Designing a minibinder against a Pseudomonas acetyltransferase

The target, an acetyltransferase from Pseudomonas or possibly one domain of it: MNIKRIFFGFLSANLSTQRVIWPISKQFWKASLGAMGNNVRILRGTKAISPSNIRLGENVYIGERCALYGYANITVGQNTLIAREVIILTRNHIFSSLDSPIRDQGYSVSPVTIEEDVWVGARVTILPGVTIGKGSVVAAGSVVTKDIPKYSIVAGIPARQVKSRLEQ

The starting binder, 84 residues long: MKEFEEMFSGLSPKEMKAEMTKVMTGVVKGSLKDINKEYGLSPELIKETEEAIEKLQSPEVSFEDKKEIFMKTVYKLALVLENN

The site is largely hydrophobic. The binder's first helix lies against the target's Ser12, Phe28, Ser50 and Pro51, its second runs along target residues from Ile24 to Ser32, and its fourth covers a patch that includes the target's Phe7, Pro23 and Ile24.

All structures here are computed, and each verdict on binding is a prediction from a modeled interface, not a measurement. Every round makes substitutions in the binder, starting from the best design so far and comparing the result with it.

Q: What does Met7→Ala do in the first helix?

A: Predicted binding is weaker, and the starting design stays. Met7 rests against the target's Phe28 and Pro51 and makes a backbone-to-backbone hydrogen bond with Ser50. The alanine variant cannot be placed reliably on the target, so its contacts offer no explanation.

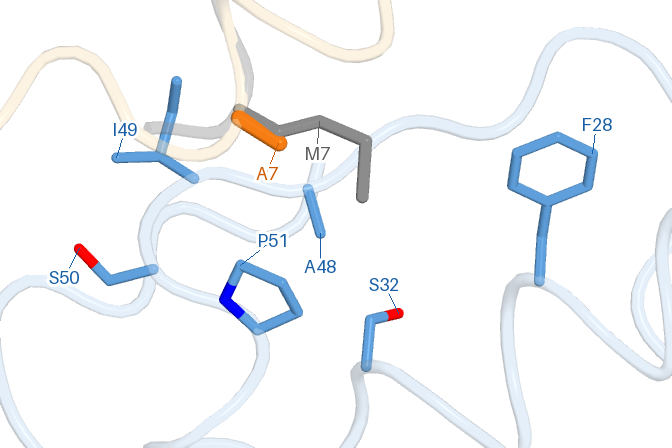
Met7→Ala near the target's Phe28, Ser50 and Pro51, with the old side chain gray, the new one orange and target residues blue. Here and below, any dashes link polar atoms that lie close in one sampled model; the text follows the consensus of the predictions, so the two can differ.

Q: How do Met16→Lys and Lys22→Arg fare together in the second helix?

A: The pair scores above the start, and both are carried forward. Position 16 has no consistent target contact before or after. Lys22 has none either, but Arg22 hydrogen bonds to the backbone of the target's Ala31. Arginine's longer reach and extra donors may help, though this round cannot separate the two substitutions.

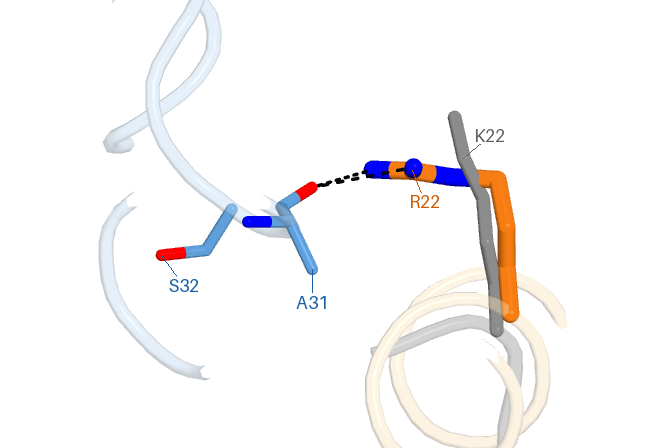
Lys22→Arg beside the target's Ala31 and Ser32.

Q: What about Met7→Tyr with Phe70→Thr in the fourth helix?

A: Predicted binding is much weaker, so both are dropped. Tyr7 keeps the backbone bond to the target's Ser50 and adds a hydrogen bond to Ser32, while Thr70 settles against the target's Phe7, which Phe70 only grazed. But the binder shifts, and its Phe4, Phe8 and Val23 lose the target's Phe28, Pro51 and Ser32, respectively. The new contacts seem a poor trade, whichever substitution causes the move.

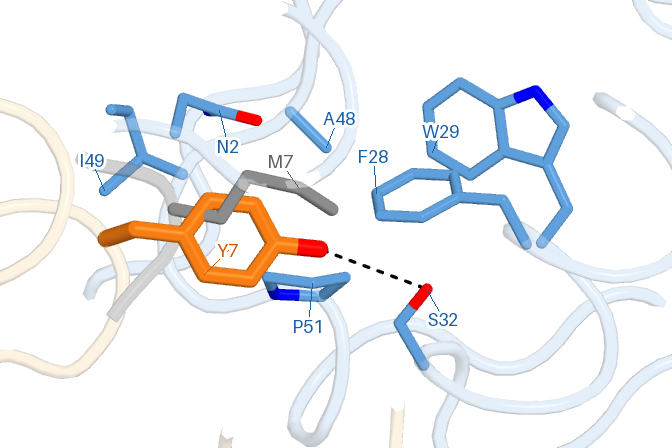
Met7→Tyr among the target's Asn2, Phe28, Ser32 and Pro51.

Q: What happens with Glu82→Ala, near the end of the fourth helix?

A: It is expected to hurt, and Glu82 stays. The glutamate just brushes the target's Val20, while alanine makes no lasting contact. The longer side chain may cover the edge of the site, though so faint a contact is thin evidence.

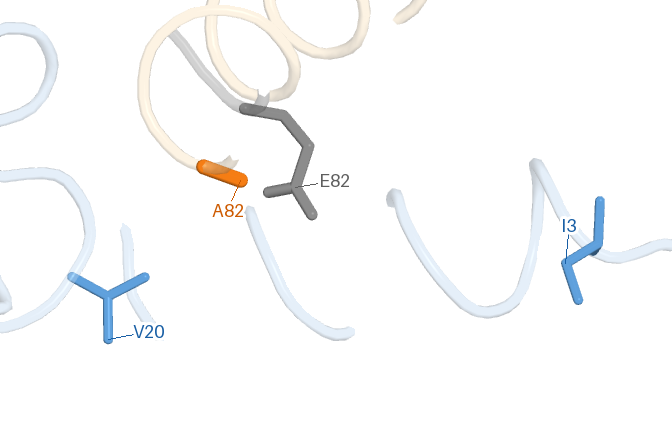
Glu82→Ala with the target's Ile3 and Val20.

Q: And Arg22→Ala?

A: This scores below the best design so far, which keeps its arginine. Alanine has no side-chain donor, and the hydrogen bond to the backbone of the target's Ala31 disappears. That supports the idea that Arg22 contributed to the earlier gain.

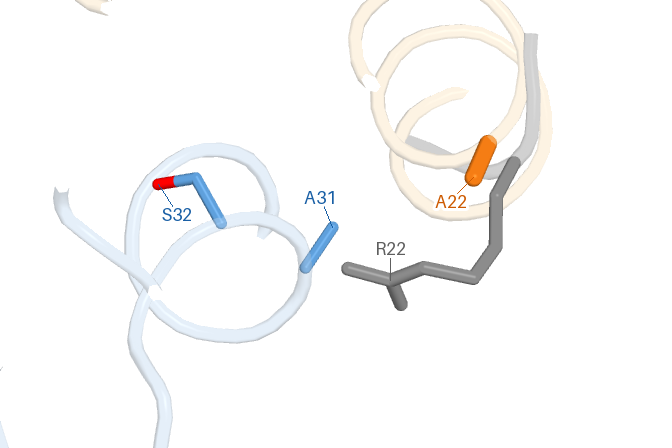
Arg22→Ala next to the target's Ala31 and Ser32.

Q: What comes of Met7→Val combined with Ser31→Lys in the second helix?

A: Predicted binding is far weaker, and neither is kept. Beforehand, Met7 lies against the target's Ala48 and Pro51, and Ser31 lightly touches its Pro23, Ile24 and Gln27. Afterward the model finds no dependable pose, and this round cannot say which substitution is responsible.

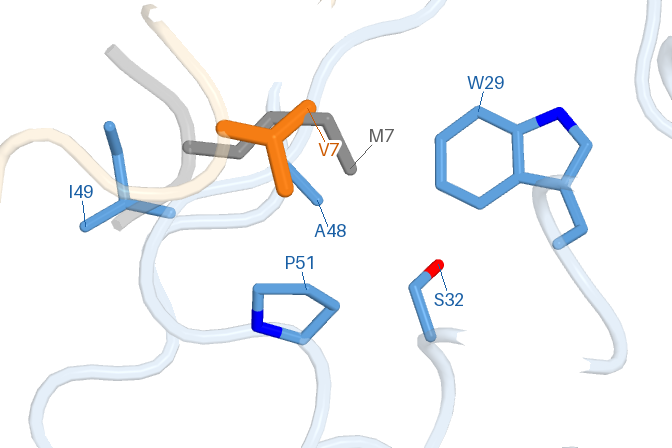
Met7→Val, laid onto the earlier design's pose, with the target's Trp29, Ala48 and Pro51.

Q: How does the binder take Met7→Gln plus Tyr75→Glu in the fourth helix?

A: The combination is expected to hurt and is set aside. Gln7 retains the backbone bond to the target's Ser50 and the contact with Pro51, but not the one with Ala48. Tyr75 leans on the target's Lys4 in this model, whereas Glu75 finds no regular partner. Either loss of packing could matter.

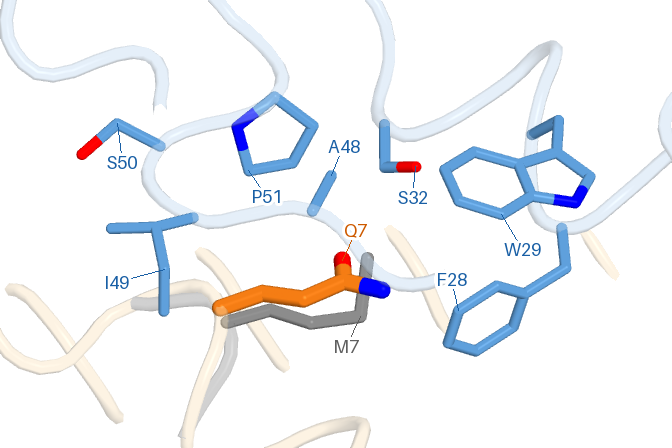
Met7→Gln near the target's Ala48, Ser50 and Pro51.

Q: What if Phe4→Met in the first helix accompanies Glu82→Ala?

A: The variant scores below the best design so far and is discarded. Met4 still meets the target's Phe28, Ala82 skims its Arg19 and Val20, and the binder's Tyr75 picks up the target's Phe10. Since Glu82→Ala is already unfavorable alone, the effect of methionine remains unclear.

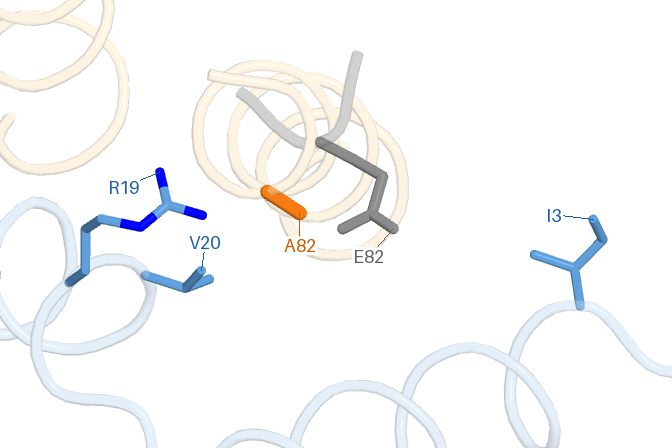
Glu82→Ala with the target's Ile3, Arg19 and Val20.

Q: What does Phe4→Val do on its own?

A: Predicted binding is weaker, so Phe4 remains. Valine still reaches the target's Phe28 and also touches Leu11, but the binder's Val23 loses the target's Ser32. A broad aromatic ring probably fits against Phe28 better than a short branched side chain, which also suits a helix less well.

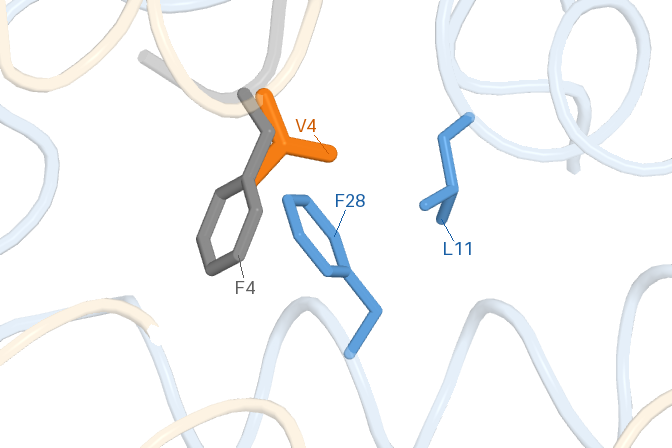
Phe4→Val against the target's Leu11 and Phe28.

Q: What about Gly10→Asp, in the loop after the first helix?

A: This is expected to help, and Asp10 joins the best design so far. Glycine has no consistent contact, while aspartate lies against the target's Tyr71. The gain may come from that added surface or from a less flexible loop. Nothing shows that the negative charge itself is needed.

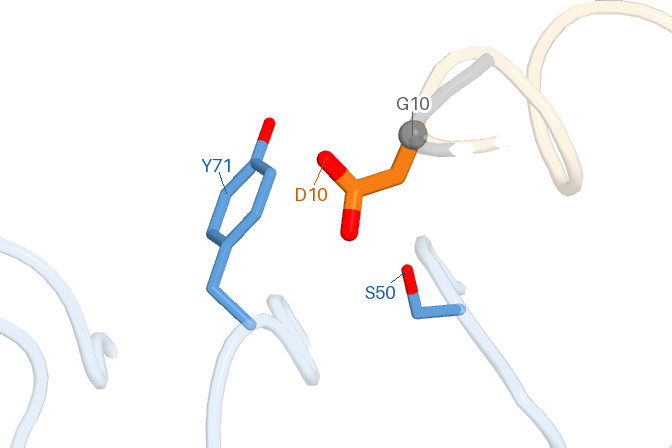
Gly10→Asp near the target's Ser50 and Tyr71.

Q: How does Tyr75→Phe compare?

A: Predicted binding is about the same, and tyrosine is retained. The ring contacts the target's Ile6 as tyrosine and its Phe7 as phenylalanine. Both are hydrophobic partners, and the hydroxyl appears to add little.

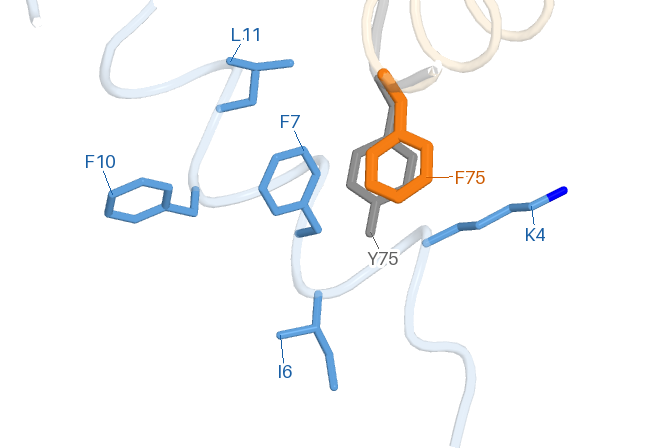
Tyr75→Phe among the target's Lys4, Ile6, Phe7 and Phe10.

Q: What follows from Val23→Ala and Val28→Leu, both in the second helix?

A: They score far below the best design so far and are dropped. Val23 nestles against the target's Phe28, Ala31 and Ser32, whereas alanine loses Phe28 and only grazes the other two. Binder position 28 has no lasting target contact either way, and Met7 gains the target's Trp29. A gap at position 23 is the likelier cause, although Leu28 could disturb the binder's own packing.

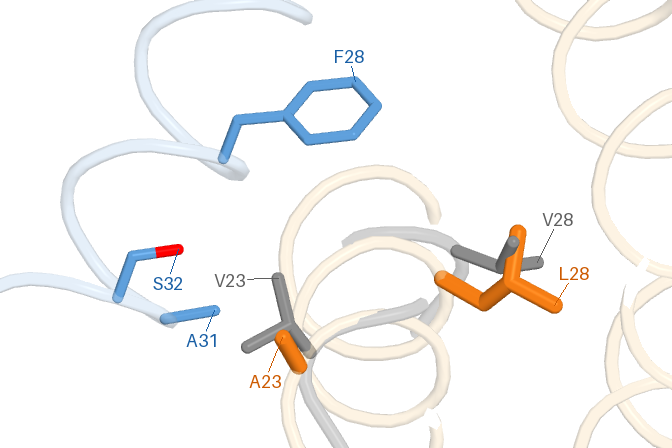
Val23→Ala and Val28→Leu, with the target's Phe28, Ala31 and Ser32.

Q: And Ile35→Arg, further along that helix?

A: Predicted binding is much weaker, so isoleucine stays. Ile35 sits on the target's Ile24. Arginine contacts Pro23 instead, and the binder's Leu81 loses Ile24 as well. A long, charged side chain seems to break up this hydrophobic cluster.

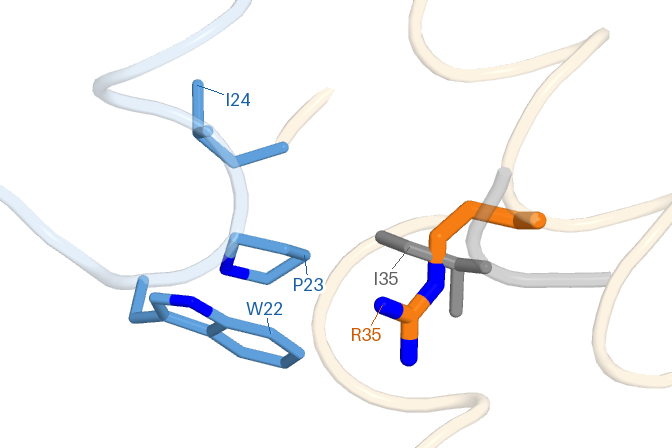
Ile35→Arg by the target's Trp22, Pro23 and Ile24.

Q: What does Met7→Ala do now that the binder carries Lys16, Arg22 and Asp10?

A: This time it scores above the best design so far, and Ala7 is carried forward. Alanine preserves both the contact with the target's Pro51 and the backbone bond to Ser50, which needs no particular side chain. The binder's Phe8 also gains the target's Phe28, perhaps using the space freed. The same substitution was unfavorable in the starting design, so its value depends on context. Asp10 or Arg22 may now steady the pose, but the contacts do not establish that.

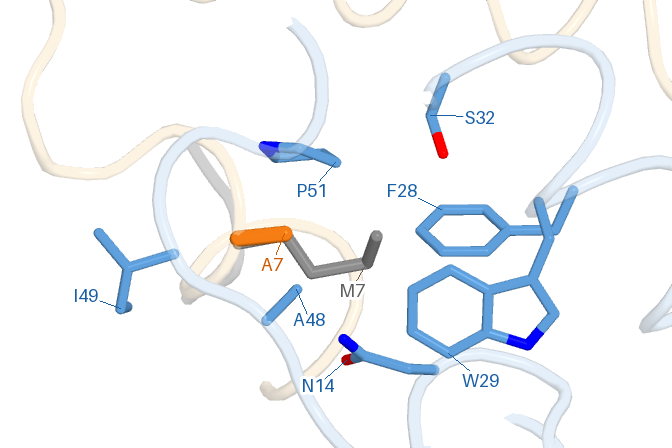
Met7→Ala with the target's Phe28, Trp29, Ala48 and Pro51.

Q: What is the effect of Glu3→Lys, a charge reversal in the first helix?

A: Predicted binding is essentially unchanged, and Glu3 stays. Glutamate touches and hydrogen bonds to the target's Ser12, while lysine merely brushes Gly45. That bond seems to be worth little, perhaps because water can readily replace it.

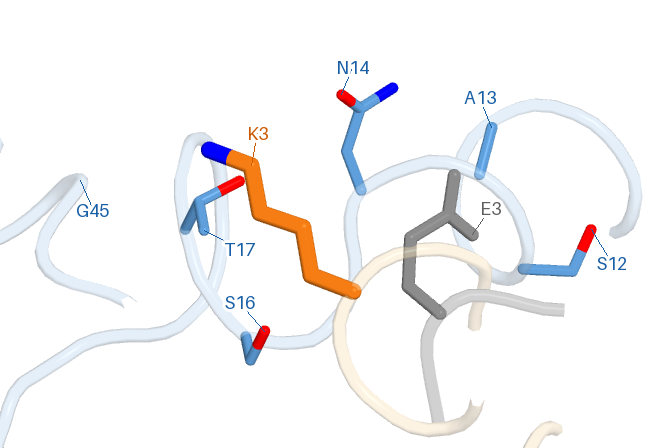
Glu3→Lys near the target's Ser12, Asn14 and Gly45.

Q: How does Ala78→Asp fare in the fourth helix?

A: It is expected to hurt and is not kept. Ala78 rests on the target's Phe7. Aspartate contacts the target's Ile24 instead, as does the binder's Ile35 in this variant. Placing a carboxylate among nonpolar residues probably costs more than the contacts return.

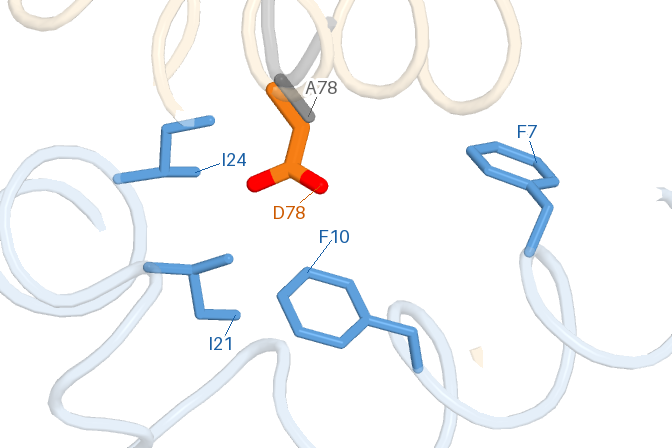
Ala78→Asp among the target's Phe7, Phe10, Ile21 and Ile24.

Q: What about Glu3→Ala together with Phe4→Ser?

A: The pair scores far below the best design so far and is discarded. Ala3 loses the target's Ser12, and Ser4 scarcely reaches Phe28. The binder shifts, and its Phe8, Asp10 and Val23 lose the target's Phe28, Tyr71 and Ala31, respectively. Because position 3 tolerates lysine while valine at position 4 is unfavorable, the missing ring is the main suspect.

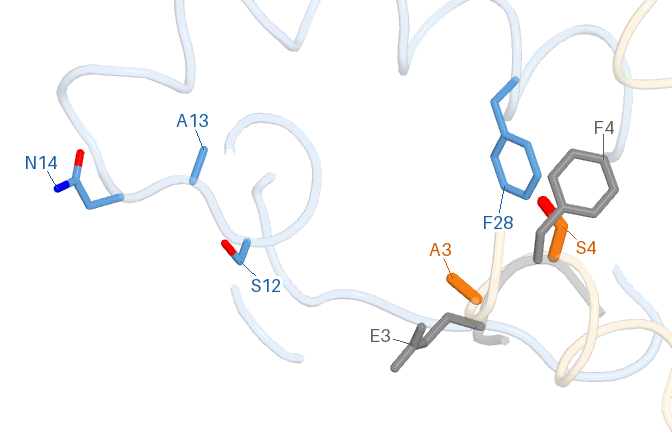
Glu3→Ala and Phe4→Ser with the target's Ser12, Asn14 and Phe28.

Q: What does Ser31→Lys do by itself?

A: Predicted binding is far weaker, and serine stays. Ser31 sits in light contact with the target's Pro23, Ile24 and Gln27, and the lysine variant yields no trustworthy pose. There may be too little room for a long, charged side chain. This could also explain the earlier result with Met7→Val, leaving valine's own effect unknown.

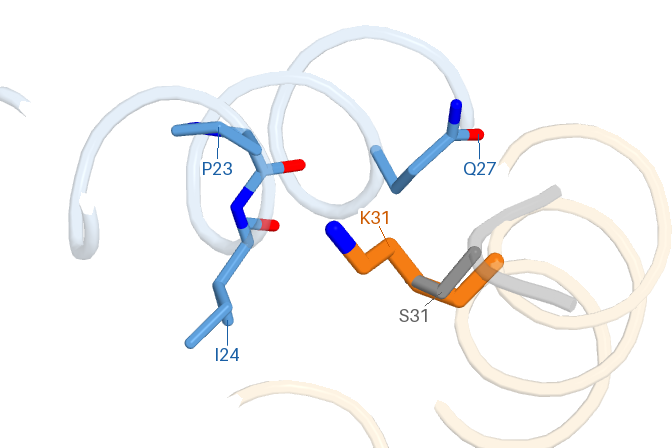
Ser31→Lys facing the target's Pro23, Ile24 and Gln27.

The best design overall carries Met7→Ala, Gly10→Asp, Met16→Lys and Lys22→Arg: MKEFEEAFSDLSPKEKKAEMTRVMTGVVKGSLKDINKEYGLSPELIKETEEAIEKLQSPEVSFEDKKEIFMKTVYKLALVLENN

Its predicted binding is far stronger than that of the start, and its interface is modeled with confidence.

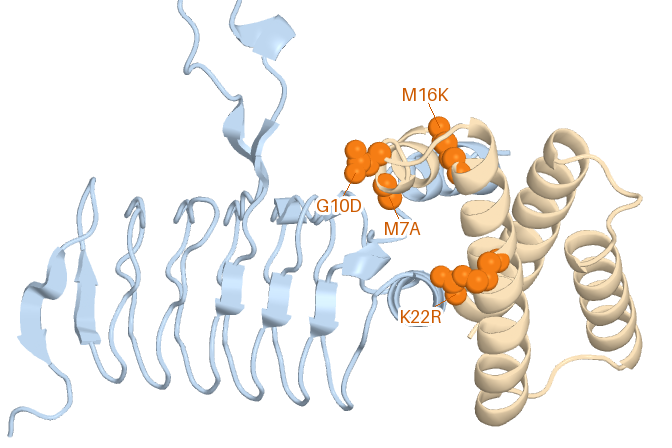
The whole final complex, with the target pale blue, the binder pale orange and the side chains that differ from the start as orange spheres.

For this target, the predictions favor covering two hydrophobic patches. Around the target's Phe28, the binder uses Phe4, Phe8, Val23 and Val27, with the best evidence for a large ring at position 4 and some for a side chain bigger than alanine at 23. Around the target's Phe7 and Ile24, it uses Val74, Ala78, Leu81 and a ring at 75, where tyrosine and phenylalanine do about equally well. Nearby, isoleucine is preferred to arginine at binder position 35.

At the edges, the predictions favor the binder's Arg22 reaching the backbone of the target's Ala31, Asp10 against Tyr71, and Glu82 beside Val20. Binder position 7 bonds to the target's Ser50 through its backbone, and alanine is preferred there only with the other three substitutions present. The final model also has a salt bridge from the binder's Glu6 to the target's Lys47 and a hydrogen bond from its Asp34 to the target's Gln27, neither tested by substitution.

The predictions argue against shrinking the side chains that face the target's Phe28 from binder positions 4 and 23, and against putting charged residues at 31, 35 or 78, where small or nonpolar ones appear to suit the target's hydrophobic surface.